The target was a bacterial DUF4911 domain-containing protein, and the sequence used may represent a single domain of it.

Target sequence: METNKHIFRVNRRDINYLRVTIESYDGMGVVRTIDPQAALIEVQVAPGCEQLFLDLMGSLAEDEDIRLIEENSDSLECITPPTRRVTL

Its site was formed mainly by two helical stretches and a loop, where tyrosine, valine and leucine side chains lay beside small polar residues and an acidic patch. The partner was a helical minibinder of 77 residues.

Starting binder: SQEEVIRVIIRRVNAALAAVPPGEAESDVMEKMERIVNDTAQEYRSYFKSDEEFEDFVAFMLRVNRRRIRFLYKLRN

All structures were computed, and every verdict on binding came from a prediction about the interface, not a measurement.

In the starting model, the binder's first helix placed Glu3 in a salt bridge with target Arg19, and Ile6 and Ile10 against target Val20 and Ser24. The third helix supplied the rest. Its Phe60, Arg63 and Val64 gathered around target Tyr17, Arg68 and Phe71 met target Tyr25, and Arg63, Arg67 and Lys74 paired with the target's acidic run of Glu62, Asp63 and Glu64. Each trial was made on the best design so far, called the template, and was judged against it.

The first trial, R63S, was predicted to impair binding severely. Arg63, in the binder's third helix, had rested against target Tyr17 and formed a salt bridge with Glu64, whereas serine held no lasting contact. The long, charged side chain probably mattered because it could serve an aromatic and an acidic neighbour at once. The substitution was dropped.

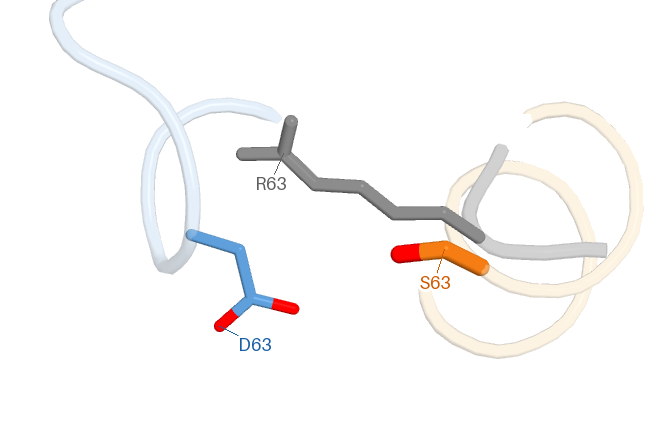
R63S is shown near target Asp63, with the old binder laid onto the new pose, the old side chain in gray, the new one in orange and the target in blue. The close-ups each come from a single predicted structure, whose polar contacts are dashed; the text goes by what most predictions agree on, which may be fewer bonds.

N14G and V64M, tried together, were expected to hurt greatly. Asn14 in the first helix had only grazed target Ser24, while Val64 in the third had sat against target Tyr17 and Val20. The variant could not be placed reliably, so its contacts were unknown. Glycine may have loosened the helix, or methionine may have been too long for the space. Neither was kept.

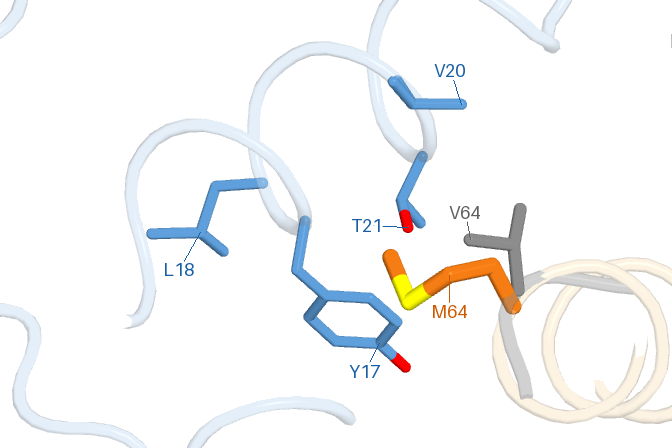
V64M is shown with target Tyr17, Leu18, Val20 and Thr21, the variant laid onto the earlier pose.

V64S alone was predicted to be strongly deleterious. Serine still touched target Tyr17 and made hydrogen bonds to Thr21, but it gave up the packing on Val20. Elsewhere, binder Arg67 and Leu72 gained contacts, and Lys74 lost its bridge to target Glu62. The new polar bonds apparently could not repay the loss of a fitted nonpolar group, and valine stayed.

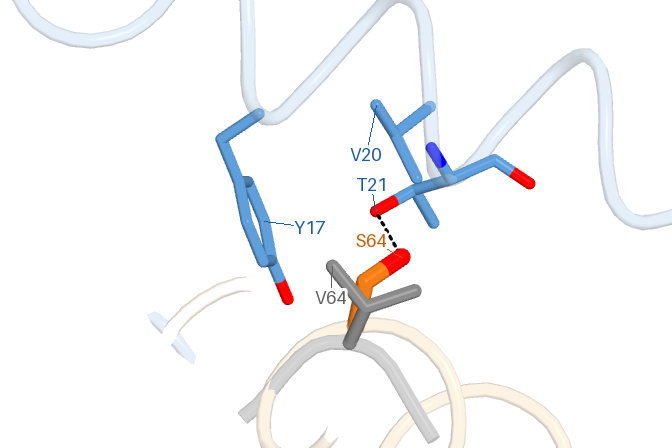
V64S is shown beside target Tyr17, Val20 and Thr21.

A large loss of binding was predicted for V64G. With the side chain that had met target Tyr17 and Val20 removed, no dependable arrangement of the complex emerged. Glycine would be expected both to leave a gap and to destabilize the helix, and it was not adopted.

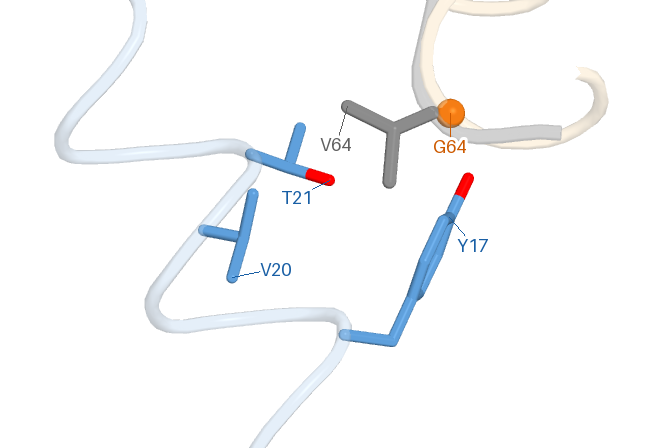
V64G is superimposed on the earlier pose, with target Tyr17, Val20 and Thr21.

The next trial combined F60Y and R63F in the third helix and was expected to hurt badly. Phe60 had lain against target Asn16, Tyr17 and Val20; tyrosine instead met Arg13 and Tyr17 and hydrogen-bonded to Asp14. Phenylalanine at position 63 lost the salt bridge and merely brushed target Glu64. The whole binder shifted, taking its Val64 off target Val20. Losing Arg63 had already proved costly in the predictions, so the tyrosine's share was uncertain. The template was unchanged.

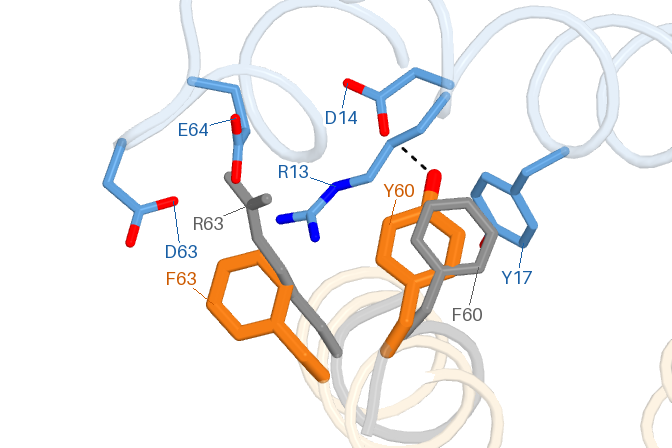
F60Y and R63F are shown with target Arg13, Asp14, Tyr17, Asp63 and Glu64, the old binder laid onto the new pose.

R68T with F71Y was predicted to impair binding. Farther along the third helix, Arg68 had hydrogen-bonded to target Ser24 and leaned on Ser24 and Tyr25; threonine reached only Tyr25. Phe71 had nestled among target Tyr25, Leu52, Asp55, Leu56 and Ser59. Tyrosine retained most of that setting and bonded to the backbone of Leu56. The cost could have come from releasing Ser24 or from putting a hydroxyl among leucines, and the pair was set aside.

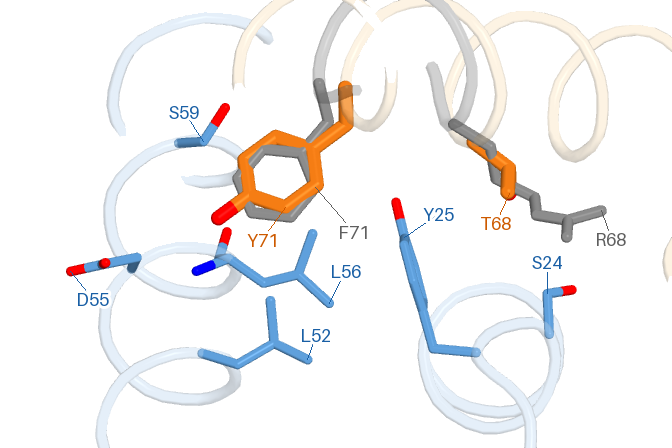
R68T and F71Y are shown with target Ser24, Tyr25, Leu52, Asp55, Leu56 and Ser59.

For R70G with F71S, the predicted effect was highly deleterious. Binder Arg70 had made only glancing contact with target Asp63, in contrast to the broad packing of Phe71, and the variant had no trustworthy bound model. Removal of the ring was a plausible cause, although a glycine in the third helix may have contributed. The starting design remained the template.

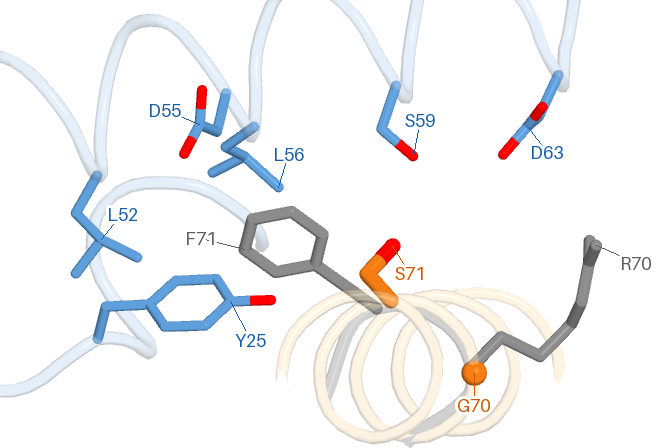
R70G and F71S are laid onto the earlier pose, near target Tyr25, Leu52, Asp55, Leu56, Ser59 and Asp63.

A16L, in the first helix, was predicted to improve binding. Neither alanine nor leucine made a persistent contact with the target. Elsewhere, binder Arg67 came to rest against target Asp63, while Lys74 lost its salt bridge to that residue. These changes did not explain the gain, though leucine may have steadied the binder's own fold. The A16L variant became the template.

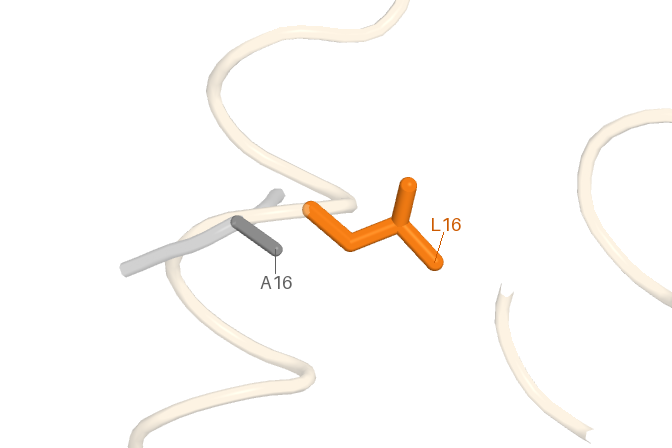
A16L is shown with no target residue close enough to be drawn.

On this template, F71Y with K74R was expected to hurt substantially. Tyr71 hydrogen-bonded to the backbone of target Leu52 and Leu56 but no longer lay against Ser59. At position 74, arginine exchanged the lysine's bridge to target Glu62 for one to Asp63 and a hydrogen bond to Ser59, while binder Arg67 lost its hold on Asp63. The arginines may have competed for that carboxylate, or the hydroxyl may have been costly to bury. Both substitutions were discarded.

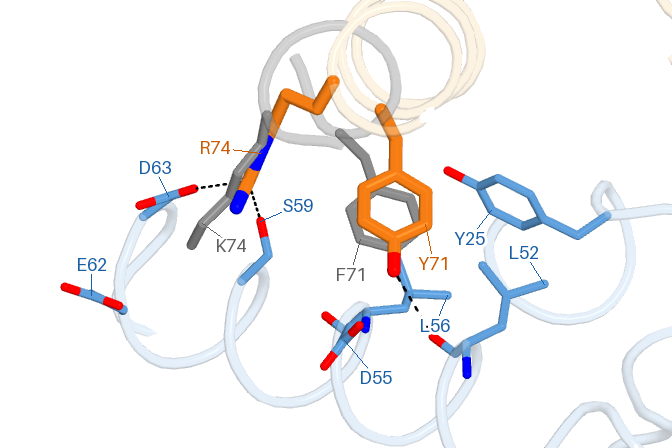
F71Y and K74R are shown with target Tyr25, Leu52, Asp55, Leu56, Ser59, Glu62 and Asp63.

E31R together with R67H was expected to help. Position 31, in the second helix, had no stable target contact before or after. Histidine at position 67 surrendered the arginine's salt bridges to target Asp63 and Glu64, but kept the hydrogen bond to Ser59 and fitted against Ser59, Leu60 and Glu64. Binder Arg70 now paired with Glu64, and Lys74 with Asp63. A compact ring may have suited this spot while its neighbours took over the charge pairing, but an indirect effect of E31R could not be excluded. Both joined A16L in the template.

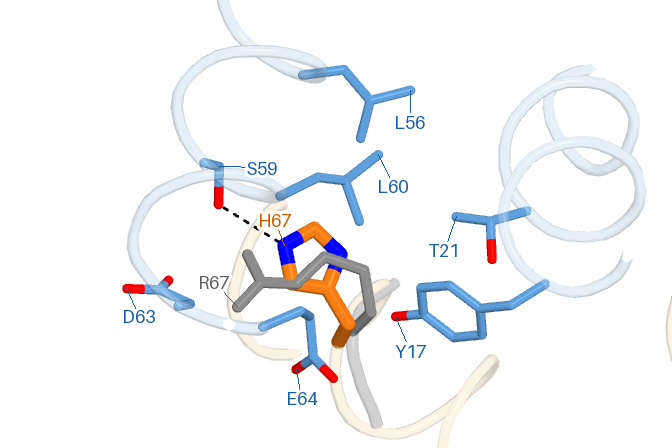
R67H is shown among target Tyr17, Thr21, Leu56, Ser59, Leu60, Asp63 and Glu64.

Combining F60Y with V64H was predicted to impair binding sharply. Tyr60 again turned to target Arg13 and Asp14, and His64 lay against target Tyr17 and Glu64, leaving the Val20 and Thr21 surface that valine had covered. The binder moved, its Arg63 came off target Tyr17, and its Arg7 approached the like charge of target Arg19. Both trials containing F60Y had shifted the pose, suggesting that the hydroxyl drew the binder toward Asp14, although neither tested it alone. The template stood.

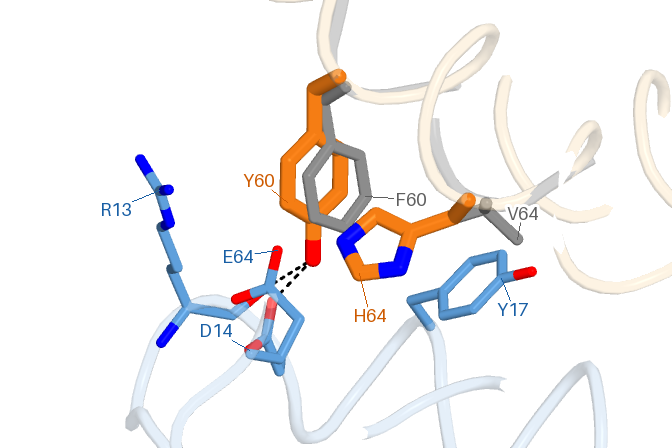
F60Y and V64H are shown with target Arg13, Asp14, Tyr17 and Glu64, the old binder overlaid on the new pose.

R63W with R68W was predicted to be severely deleterious. The arginines had engaged target Tyr17 and Glu64 on one side, and Ser24 and Tyr25 on the other. No convincing placement was found for the variant, so the cause remained open; rigid, uncharged indoles were presumably poor replacements for flexible cations. The arginines were retained.

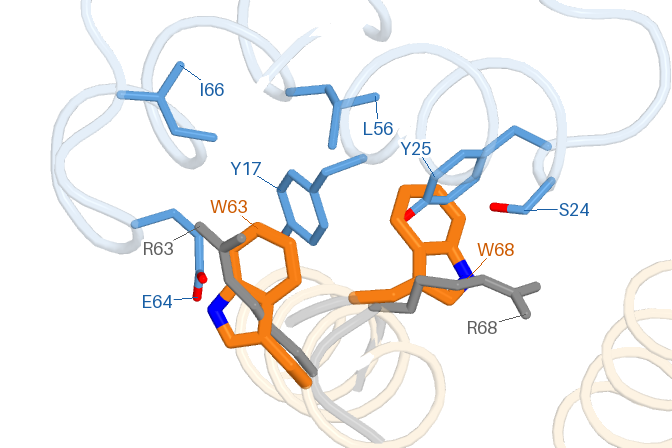
R63W and R68W are laid onto the earlier pose, with target Tyr17, Ser24, Tyr25, Leu56, Glu64 and Ile66.

The single substitution H67F was predicted to be roughly neutral. Phenylalanine lost the hydrogen bond to target Ser59, preserved the packing on Ser59, Leu60 and Glu64, and extended it to Thr21 and Leu56. Added nonpolar contact seemed to balance the lost bond, implying that the bond was dispensable. Without a clear advantage for the variant, His67 stayed.

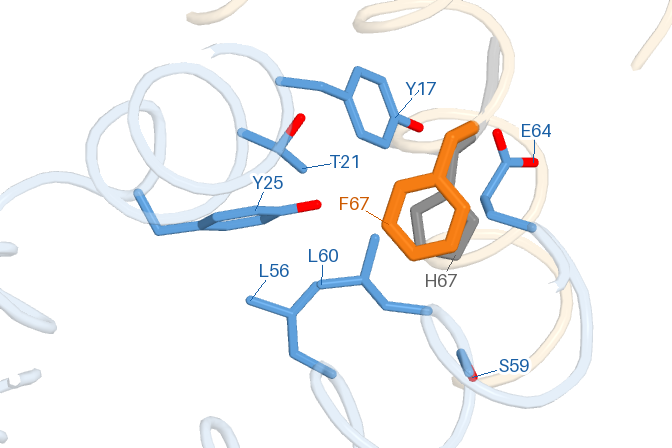
H67F is shown among target Tyr17, Thr21, Tyr25, Leu56, Ser59, Leu60 and Glu64.

F60L and R68E together were expected to hurt a great deal. Leu60 held on to target Tyr17 but not Asn16 or Val20. Glu68 left target Ser24, hydrogen-bonded to Tyr25 and formed a salt bridge with Arg84, near the end of the target chain. Binder Val64 also lost touch with target Thr21. The outlying ion pair seemingly did not offset the thinner central packing, and the variant was rejected.

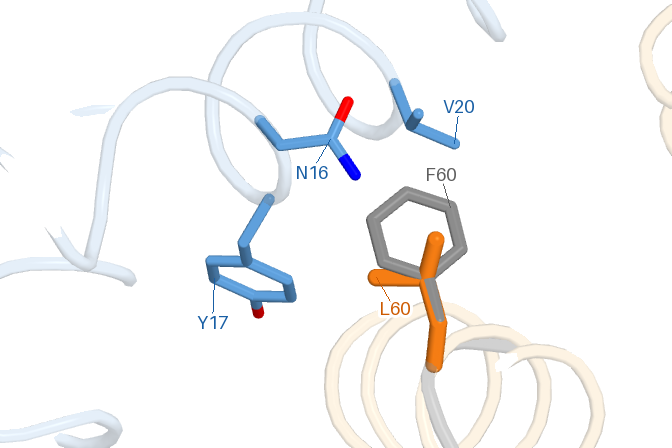
F60L is shown with target Asn16, Tyr17 and Val20, the old binder laid onto the new pose.

The prediction for V64Y with R68S was a large impairment of binding. Tyr64 kept the valine's partners and added a hydrogen bond to target Ser24, while Ser68 replaced the arginine's contacts with a hydrogen bond to target Tyr25. In the first helix, however, Glu3 parted from target Arg19 and Ile10 from Ser24. The bulky tyrosine may have wedged that helix away, though the shortening at position 68 could also have been responsible. Neither was carried forward.

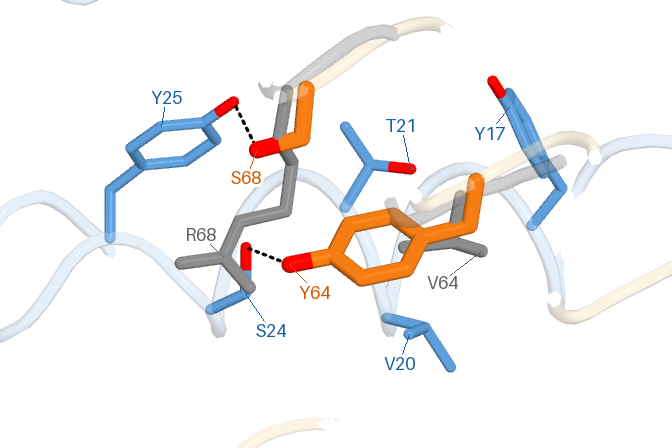
V64Y and R68S are shown with target Tyr17, Val20, Thr21, Ser24 and Tyr25.

E3I with I10V, both in the first helix, was expected to make little difference. Ile3 abandoned the salt bridge to target Arg19 and found no regular partner, while Val10 still reached target Ser24. The bridge therefore appeared to contribute little, at least in this combination. The template was left as it was.

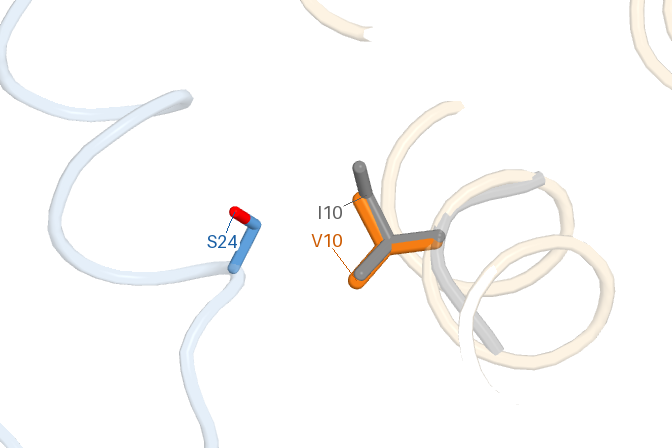
I10V is shown beside target Ser24.

Pairing H67T with F71M was predicted to be deleterious. Thr67 hydrogen-bonded to target Tyr17 but withdrew from Ser59, Leu60 and Glu64. Met71 remained against target Leu52, Asp55 and Leu56 and lost Tyr25 and Ser59, while binder Leu75 picked up Asp55. Both replacements removed a ring and covered less of the site, which probably accounted for the decline, and they were not kept.

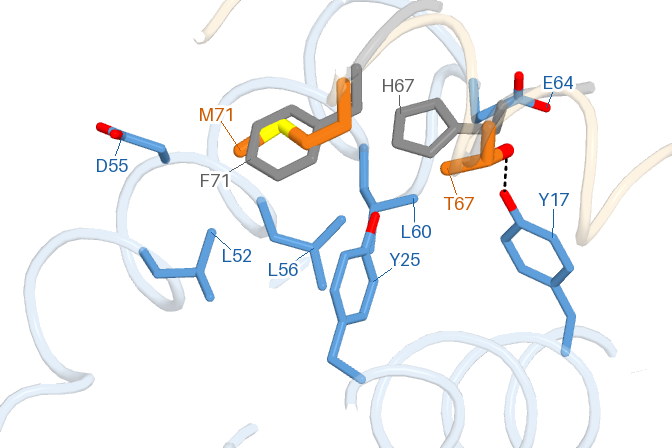
H67T and F71M are shown with target Tyr17, Tyr25, Leu52, Asp55, Leu56, Leu60 and Glu64.

The best design of the series thus carried A16L, E31R and R67H. It was predicted to bind far better than the start, and its interface was modelled with confidence.

Final binder: SQEEVIRVIIRRVNALLAAVPPGEAESDVMRKMERIVNDTAQEYRSYFKSDEEFEDFVAFMLRVNRHRIRFLYKLRN

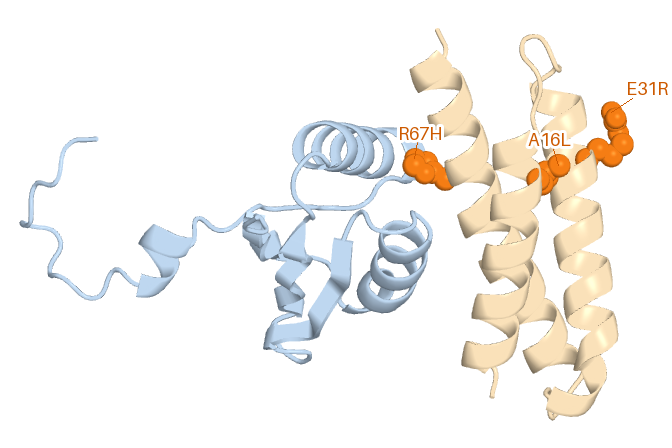
The whole final complex is shown with the target in pale blue, the binder in pale orange and the side chains that differ from the start as orange spheres.

Against this target, the predictions favored an interface carried by the binder's third helix. The clearest evidence, from single substitutions, supported a compact nonpolar valine at position 64, facing target Tyr17, Val20 and Thr21, and an arginine at 63 spanning target Tyr17 and Glu64. Paired substitutions pointed less directly to phenylalanine at 60 against target Asn16, Tyr17 and Val20, arginine at 68 over Ser24 and Tyr25, and phenylalanine at 71 between Tyr25, Leu52 and Leu56. Position 67 accepted either a histidine or a phenylalanine ring, with basic residues at 70 and 74 available for the acidic patch. The first helix tolerated change at positions 3 and 10, and Leu16 was favored despite lying off the interface.

The predictions disfavored shrinking positions 63 or 64, as well as combinations that enlarged 64, replaced Arg68, or removed or hydroxylated the rings at 60 and 71. New hydrogen bonds and salt bridges repeatedly failed to rescue such variants, so the preferred binder kept its close nonpolar fit at the centre and paired its charges around it.